Designing an antibody Fv against a molybdopterin synthase sulfur carrier subunit

An arginine on a surface loop is the most distinctive residue at this site on the target, the molybdopterin synthase sulfur carrier subunit from Cellulomonas. Both chains of the starting antibody Fv meet it. Nearby lie a short helix rich in small aliphatic residues and a largely nonpolar C-terminal tail. Nothing here has been assayed: every structure and every effect on binding is a model's prediction.

Target sequence: MTATMLLPAVLAGRAGGARTLHVTGATIAEVLEHVGAEHADLVEVIRGREGLSRYVNVYVNEVDVRGSGGLDTPVAAGDEIAVIPAVAGG

Starting design: VH: QVQLVQSGAEVKKPGASVKVSCKASGYTSAYNLINWVRQAPGQGLEWMGEISLYLGGTYYDEKFQGRVTMTRDTSISTAYMELSRLRSDDTAVYYCARLGHSKRNPDDYWGQGTTVTVSS VL: DIQMTQSPSFLSASVGDRVTITCRASQSVDDDLAWYQQKPEKAPKRLIYKASSLQSGVPSRFSGSGSGTEFTLTISSLQPEDFATYYCQQDYRVPYTFGQGTKLEIK

Here is the predicted structure of the unmutated complex.
Amino acid sequence: MTATMLLPAVLAGRAGGARTLHVTGATIAEVLEHVGAEHADLVEVIRGREGLSRYVNVYVNEVDVRGSGGLDTPVAAGDEIAVIPAVAGG
Amino acid sequence: QVQLVQSGAEVKKPGASVKVSCKASGYTSAYNLINWVRQAPGQGLEWMGEISLYLGGTYYDEKFQGRVTMTRDTSISTAYMELSRLRSDDTAVYYCARLGHSKRNPDDYWGQGTTVTVSS
Amino acid sequence: DIQMTQSPSFLSASVGDRVTITCRASQSVDDDLAWYQQKPEKAPKRLIYKASSLQSGVPSRFSGSGSGTEFTLTISSLQPEDFATYYCQQDYRVPYTFGQGTKLEIK
């Protein structure tokens, strides 16, 4: 079960230069755990102890996960997960 | 509507530095990345790096590491690119751009370009 | 770095012709490929993103196809305003890289 995580250039350096990662997991939390096994520095920017970092926004198929299940948001094969630096207050 | 307006043309001598500004207006809260691309006379496009306008994180192409610095001033929504130890082959038009990269944010916007001429 | 090689580097064609420009990546870029048009003394303008998606406001005579390492830009019926230089660009991995360009001139 493979989804795609998309990163801006400013985060790609934390993922070995990849803008596109092929990821697995049934939720955003599981995807981040999988990604963090190889790219811990990247996951530290996306998630803290209290949940998703306010300094990034995460989208599944163009829907902001904060408006749905947050870390519990379901992820299916073929989904696109976009990580974008947040503006003000994030 | 996003608009990117760049500072004016510069003439520099080898060994000097140049700092080009890029003022963004109409920028939405969901997308704030500025890329820098240059083009030498008669040549193709060359990506230099990216900065997050509000968070300040950067990524530089390795060929410019140690010579390029990208900064920003969030109070005036302006990004800067500074290139040091200039050589004649740094003569180029320097563009700032917002490059779309997903179906949610597909549009790109380019500044008008800043001509930098490095000559002795 | 991922090298992007365009073919041909120069193309002469007549209004009404069908034109195809190809772009080859040195390794897979999935569908993370864009096509740009640039006219003299102007900033580039993106025509296609994600290999085949047309930018808003771009005429439907432009189309893109391909994935992995081989991509094409097609202009189905060339118009006078289409004479320009075309670049492909990958944004699959940093550093983002452009092809060397294809200059399209009127025959």

Residues are numbered sequentially along each chain, not by an antibody convention. At the start, target Arg19 forms a salt bridge with light-chain Asp91 and a hydrogen bond with heavy-chain His101, while CDR-L3 runs along the target loop that carries it. Heavy-chain Glu50 hydrogen-bonds to the backbone of target Ala9 and Val10 at the beginning of the helix. CDR-H1 and CDR-H2 cover the tail around target Pro85 and Val87. Each variant is built on, and compared with, the best design so far.

1. Given heavy-chain p.Tyr54His/p.Tyr59His/p.Asn105Thr, the variant is expected to fall short of the starting design in binding the target. Beforehand, heavy-chain Tyr54 rests on target Val87, heavy-chain Tyr59 lies against target Ala9 and Gly13, and heavy-chain Asn105 grazes target Ile84. The variant cannot be placed reliably, so its contacts are unknown. The smaller histidine ring may cover these nonpolar surfaces less well, but no replacement is tested alone. The starting design stays.

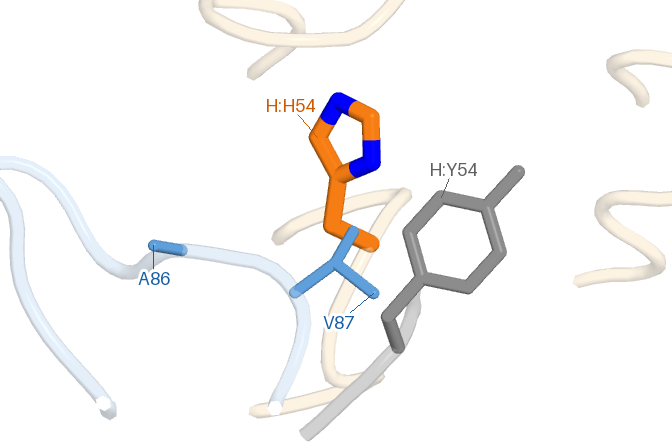
Heavy-chain p.Tyr54His beside target Ala86 and Val87, with the old side chain in gray, the new one in orange and target residues in blue. Here and below, any dashes link polar atoms that lie close in one sampled model; some don't hold up in repeat predictions, and the text doesn't count them.

2. The model says heavy-chain p.Leu55Ile/p.Tyr59Asn/p.Lys103Arg greatly weakens the interface with the target. In the starting design, heavy-chain Leu55 sits against target Tyr55 and Pro85, heavy-chain Tyr59 covers the helix, and heavy-chain Lys103 only brushes target Glu62. No dependable arrangement emerges for the variant. Losing an aromatic ring or reshaping the leucine could each spoil the fit, though their effects cannot be separated here. None of the replacements is kept.

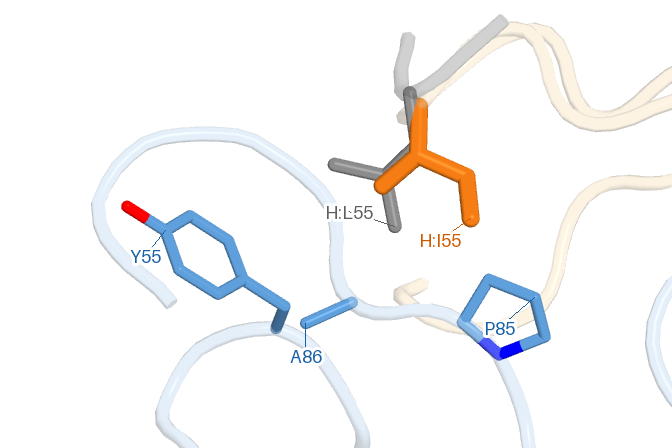
Heavy-chain p.Leu55Ile near target Tyr55, Pro85 and Ala86, with the variant superimposed on the earlier design's pose.

3. For the heavy-chain p.Ser29Leu/p.Glu50Trp variant, the predicted interaction with the target suffers badly. Heavy-chain Ser29 originally touches target Val87, and heavy-chain Glu50 bonds to the backbone of target Ala9 and Val10. The first turn of a helix exposes amide NH groups, which suit a carboxylate, whereas tryptophan is bulky and cannot accept those bonds. That is a plausible cause, but the variant's placement is uncertain and position 29 changes too. The variant is dropped.

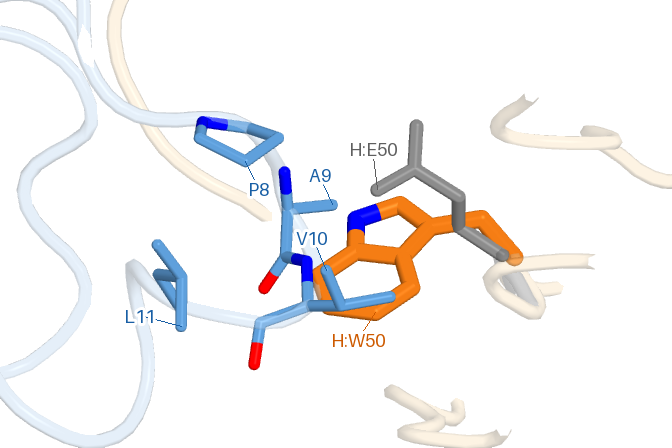
Heavy-chain p.Glu50Trp beside target Pro8 to Leu11, with the variant overlaid on the earlier design's pose.

4. Consider heavy-chain p.Gly57Ala, which is predicted to improve binding. This CDR-H2 residue only skims target Val10, whether it is glycine or alanine, so the contacts do not explain the gain. Alanine allows fewer backbone conformations and may steady the loop. The replacement is carried forward in the new best design so far.

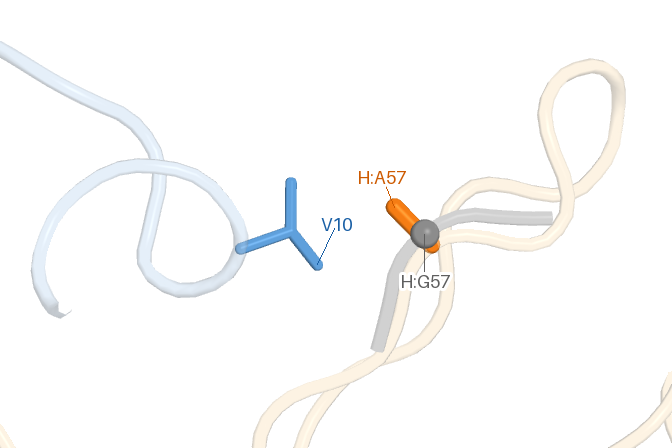
Heavy-chain p.Gly57Ala next to target Val10.

5. According to the prediction, heavy-chain p.Glu50Tyr makes the binder much worse at holding the target. The glutamate both nestles against target Ala9 and Val10 and bonds to their backbone, and with tyrosine the model finds no trustworthy complex. This time the loss belongs to position 50 alone. A hydroxyl on a large, rigid ring is apparently no substitute for a carboxylate at the end of the helix. Heavy-chain Glu50 stays.

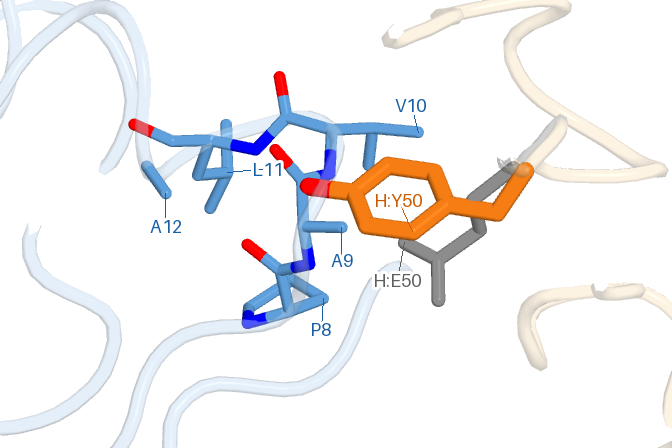
Heavy-chain p.Glu50Tyr beside target Pro8 to Ala12, with the variant superimposed on the earlier design's pose.

6. The light-chain p.Arg93Glu variant looks, in the model, like a step backward. The CDR-L3 arginine hydrogen-bonds to the backbone of target Gly16 and lies along target Gly17 and Ala18. Glutamate makes only glancing contact with target Gly17 and Arg19, and light-chain Tyr92 loses its packing against target Thr20. A backbone carbonyl needs a hydrogen-bond donor, which probably explains why arginine suits this loop better. The arginine is retained.

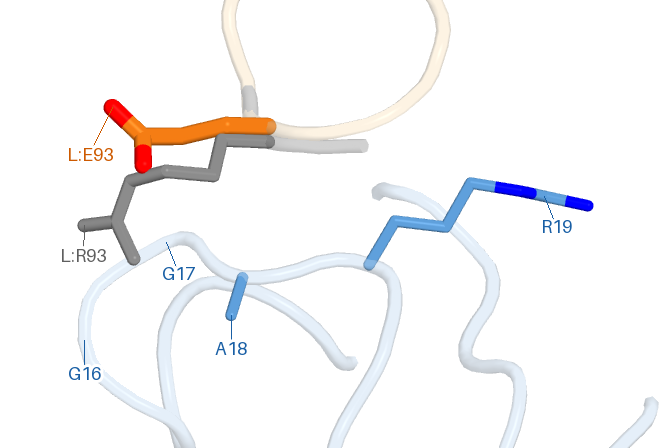
Light-chain p.Arg93Glu alongside target Gly16 to Arg19.

7. Given heavy-chain p.His101Tyr with light-chain p.Arg93Asn/p.Val94His, the variant is expected to fall far short of the best design so far in binding. Before the change, heavy-chain His101 leans on target Arg19 and light-chain Arg93 holds the loop leading up to it. Light-chain Val94 fits against target Ala9, Ala12 and Gly17, sharing a backbone hydrogen bond with the glycine. Histidine may be too large for that niche, but with simultaneous replacements and no reliable structure the cause stays open. All are discarded.

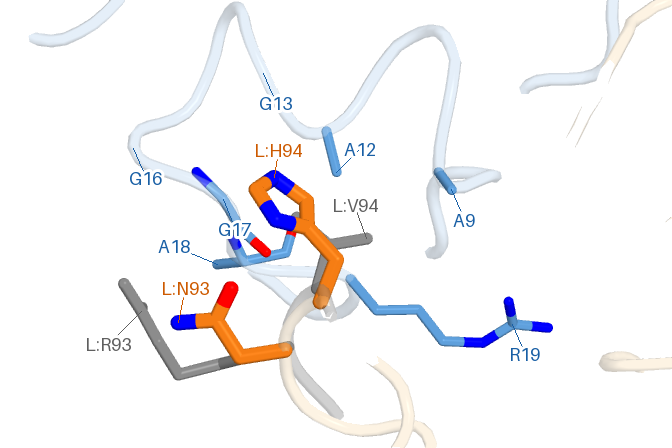
Light-chain p.Arg93Asn/p.Val94His near target Ala9, Ala12, Gly13 and Gly16 to Arg19.

8. The model says heavy-chain p.Tyr31Phe/p.His101Ile strengthens the interface with the target. Heavy-chain residue 31 has no persistent target contact in either this variant or its parent. In CDR-H3, His101 lies against target Arg19, whereas Ile101 reaches target Pro8 and Ile84 and bonds to Arg19 through its own backbone. Heavy-chain Tyr54 also gains contact with target Tyr55 and Ala86, although some light-chain contacts lapse. Placing an aliphatic side chain on a nonpolar patch is a likely benefit, but neither replacement is isolated. Both are carried forward.

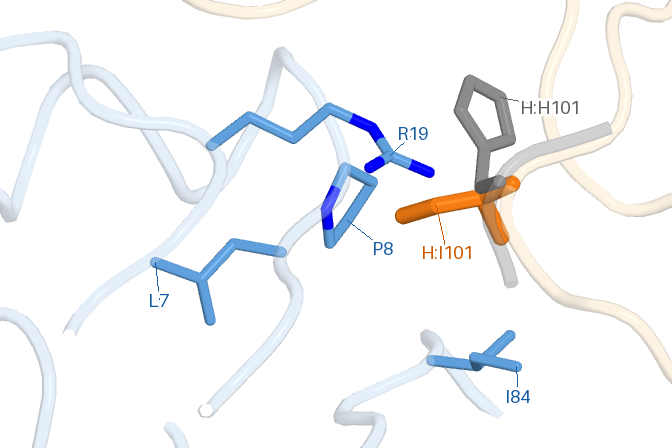
Heavy-chain p.His101Ile among target Leu7, Pro8, Arg19 and Ile84.

9. For the heavy-chain p.Asn32Arg/p.Tyr59Gly/p.Ser102Gln variant, the computed interaction with the target suffers severely. Heavy-chain Asn32 hydrogen-bonds to the backbone of target Pro85, while the longer arginine bonds to target Tyr59 instead. Glycine at heavy-chain position 59 removes the ring that covers target Gly13 and scarcely reaches the helix. Heavy-chain Gln102 adds packing against target Tyr59, Ala82 and Ile84, but heavy-chain Ile101 loses its bond to target Arg19. The new contacts seem not to repay those surrendered, and the variant is set aside.

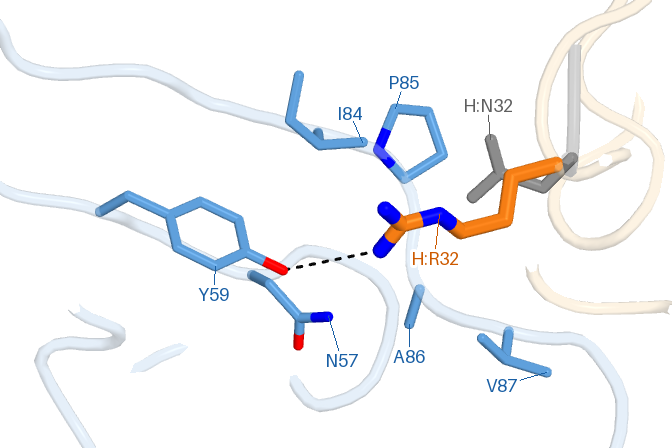
Heavy-chain p.Asn32Arg near target Asn57, Tyr59 and Ile84 to Val87.

10. Consider heavy-chain p.Ser52Leu, which is predicted to improve binding greatly. Serine at this CDR-H2 position touches only target Pro85. Leucine keeps that contact and extends to target Pro8, Val10 and Leu11, bridging the helix and the tail. Burial of this nonpolar surface probably drives the gain. Elsewhere, heavy-chain Tyr54 picks up target Arg54 and heavy-chain Thr74 meets target Ala88, while light-chain Tyr96 loses its bond to the backbone of target Ala9. The leucine joins the best design so far.

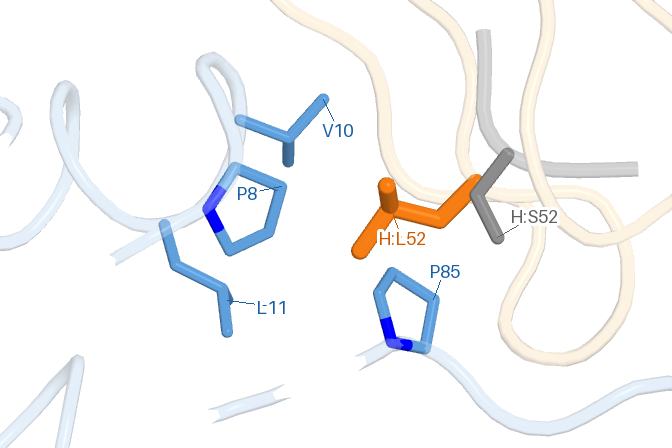
Heavy-chain p.Ser52Leu among target Pro8, Val10, Leu11 and Pro85.

11. According to the prediction, heavy-chain p.Leu55Ile makes the binder far worse at holding the target. Leucine lies against target Val45 and Tyr55, but isoleucine meets target Pro85, Ala86 and Val87, and the binder shifts on the target. Heavy-chain Asn32 and Leu33 both lose hold of target Pro85. The two side chains are isomers, yet isoleucine branches closer to the backbone and presumably cannot fill the same space. This replacement may therefore have contributed to the loss in variant 2. The leucine stays.

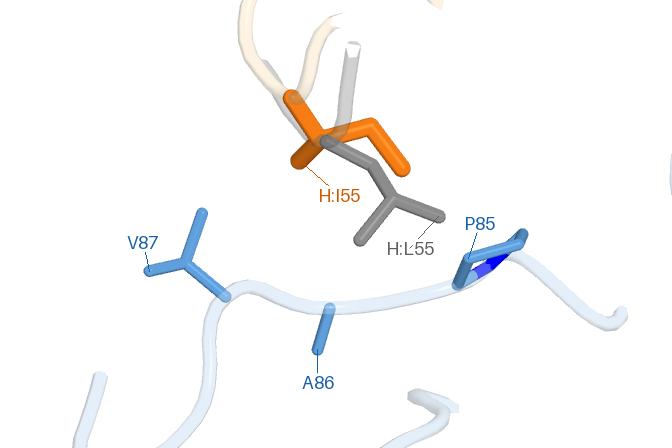
Heavy-chain p.Leu55Ile beside target Pro85, Ala86 and Val87, with the old binder superimposed on the new pose.

12. The variant combining heavy-chain p.Lys103Tyr/p.Arg104Leu with light-chain p.Tyr92Asn looks like an improvement in the model. Heavy-chain Lys103 rests on target Glu62, which the new tyrosine hardly reaches. Heavy-chain Leu104 covers both target Tyr59 and Glu62, where the arginine covers only Tyr59. Light-chain Asn92 preserves the backbone-to-backbone bond with target Arg19, and light-chain Asp91 and Tyr96 gain hydrogen bonds to that arginine. This variant alone cannot apportion the credit, and all its replacements are carried forward.

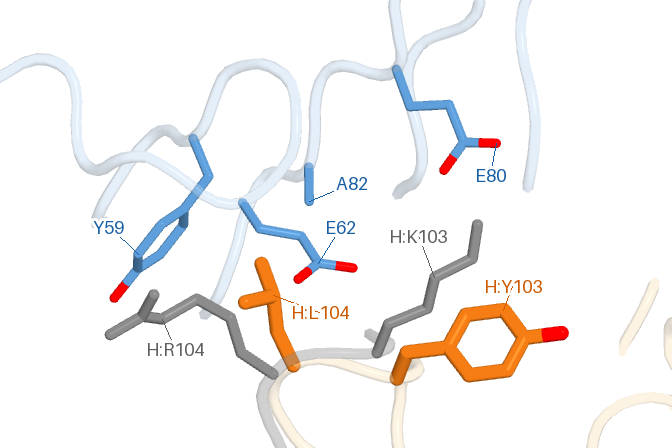
Heavy-chain p.Lys103Tyr/p.Arg104Leu near target Tyr59, Glu62, Glu80 and Ala82.

13. Given heavy-chain p.Leu104Arg, the variant is expected to bind far less well than the best design so far. The restored arginine gives up leucine's packing against target Tyr59 and Glu62 and merely brushes the glutamate, despite their opposite charges. Heavy-chain Asn105 also parts from target Ile84. This reversal isolates position 104 and suggests that, with its present neighbours, nonpolar packing is worth more there than a possible exposed salt bridge. The leucine is retained.

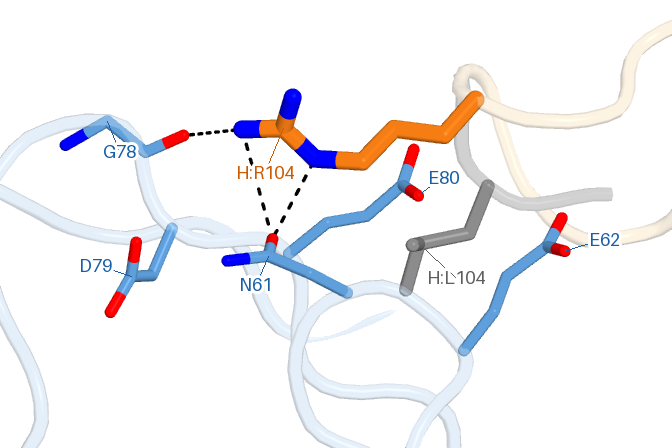
Heavy-chain p.Leu104Arg near target Asn61, Glu62 and Gly78 to Glu80, with the old binder overlaid on the new pose.

14. The model says heavy-chain p.Ile101Glu/p.Leu104Ile with light-chain p.Tyr96Ile weakens the interface with the target. Heavy-chain Glu101 lacks the isoleucine's contacts with target Ile84 and Pro85 and its backbone bond to target Arg19. Light-chain Tyr96 lies against target Ala9 and hydrogen-bonds to Arg19, whereas Ile96 only grazes the arginine. Heavy-chain Ile104 still covers target Tyr59 and Glu62 and adds Ile84. The contacts thus point toward positions 101 and 96, without proving either responsible. The variant is not kept.

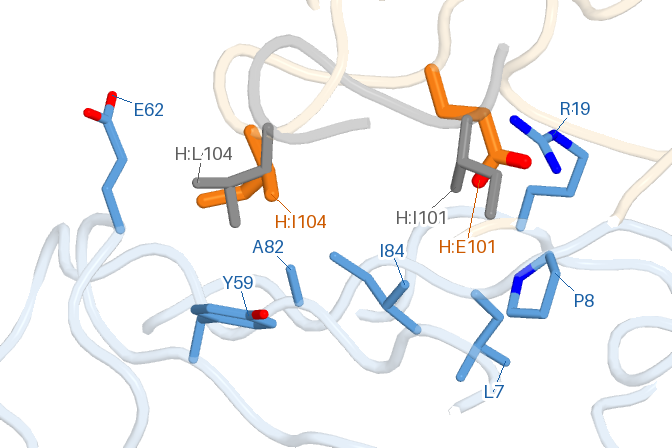
Heavy-chain p.Ile101Glu/p.Leu104Ile among target Pro8, Arg19, Tyr59, Glu62 and Ile84.

15. For the heavy-chain p.Thr28Trp variant, the modelled interaction with the target suffers greatly. This CDR-H1 threonine sits at the rim, just within reach of target Val87, and tryptophan finds no lasting contact. Heavy-chain Thr74 and Asn105 lose their packing against target Ala88 and Ile84, respectively. These modest changes do not readily explain so large a loss, although the bulky ring might disturb the loop. The threonine stays.

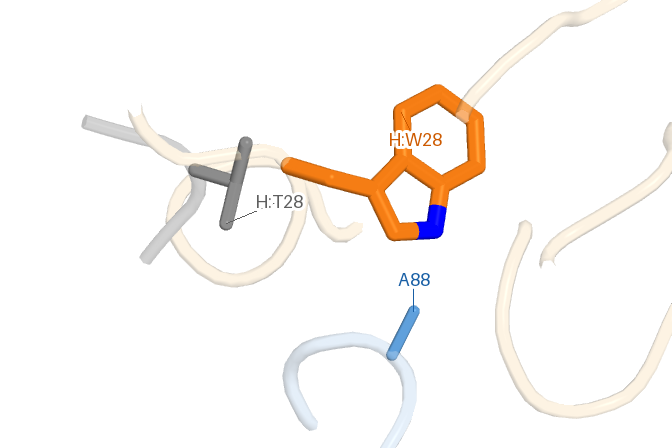
Heavy-chain p.Thr28Trp near target Ala88.

16. Consider heavy-chain p.Glu50Leu/p.Ser102Asn with light-chain p.Tyr96Val, a combination predicted to worsen binding sharply. Heavy-chain Ser102 only skirts target Leu6 and Ile84, but heavy-chain Glu50 bonds to the helix backbone and light-chain Tyr96 to target Arg19. Leucine and valine side chains can make neither bond. The variant has no reliable placement, so the cause is inferred, but the result agrees with the other variants that remove Glu50. None of the replacements is adopted.

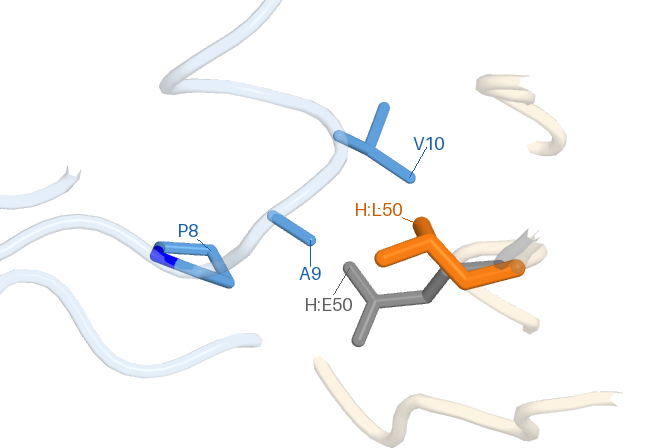
Heavy-chain p.Glu50Leu beside target Pro8, Ala9 and Val10, with the variant superimposed on the earlier design's pose.

The best design overall is variant 12, which carries heavy-chain p.Tyr31Phe/p.Ser52Leu/p.Gly57Ala/p.His101Ile/p.Lys103Tyr/p.Arg104Leu and light-chain p.Tyr92Asn. It is predicted to bind far better than the starting design, and its interface is modelled with confidence.

Final design: VH: QVQLVQSGAEVKKPGASVKVSCKASGYTSAFNLINWVRQAPGQGLEWMGEILLYLGATYYDEKFQGRVTMTRDTSISTAYMELSRLRSDDTAVYYCARLGISYLNPDDYWGQGTTVTVSS VL: DIQMTQSPSFLSASVGDRVTITCRASQSVDDDLAWYQQKPEKAPKRLIYKASSLQSGVPSRFSGSGSGTEFTLTISSLQPEDFATYYCQQDNRVPYTFGQGTKLEIK

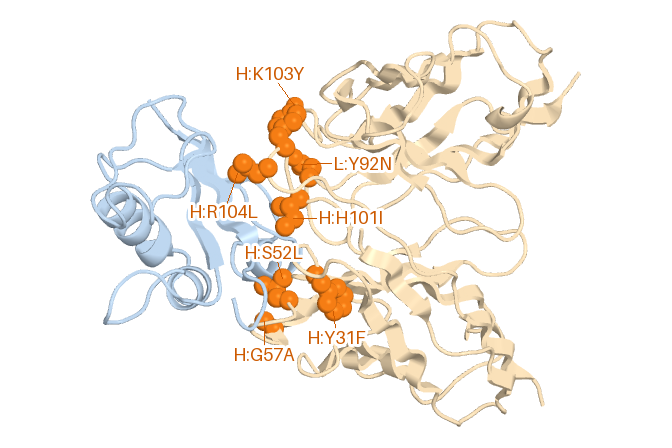
The whole final complex, with the target in pale blue, the binder in pale orange and the side chains that differ from the start as orange spheres.

The predictions favor a binder that combines well-placed hydrogen bonds with aliphatic packing. Heavy-chain position 50 calls for a carboxylate facing the backbone of target Ala9 and Val10, and light-chain position 93 for a long donor such as arginine that reaches the backbone of target Gly16. In the favored design, light-chain Asp91 and Tyr96 hold target Arg19, light-chain Val94 fits beside target Ala9 and Gly17, and heavy-chain Asn32 bonds to the backbone of target Pro85, though none of these is tested alone.

For packing, the predictions favor leucine at heavy-chain position 52 between target Val10, Leu11 and Pro85, at heavy-chain position 55 against target Val45 and Tyr55, and at heavy-chain position 104 over target Tyr59 and Glu62. Alanine is preferred to glycine at heavy-chain position 57. Support for heavy-chain Ile101 on target Ile84 and Pro85, and for heavy-chain Tyr54 and Tyr59 over the tail and helix, comes only from combined replacements.

The changes to avoid, on these predictions, are bulky or nonpolar substitutes for heavy-chain Glu50, glutamate at light-chain position 93, and, in the heavy chain, tryptophan at 28, arginine at 104 and even the seemingly conservative isoleucine at 55.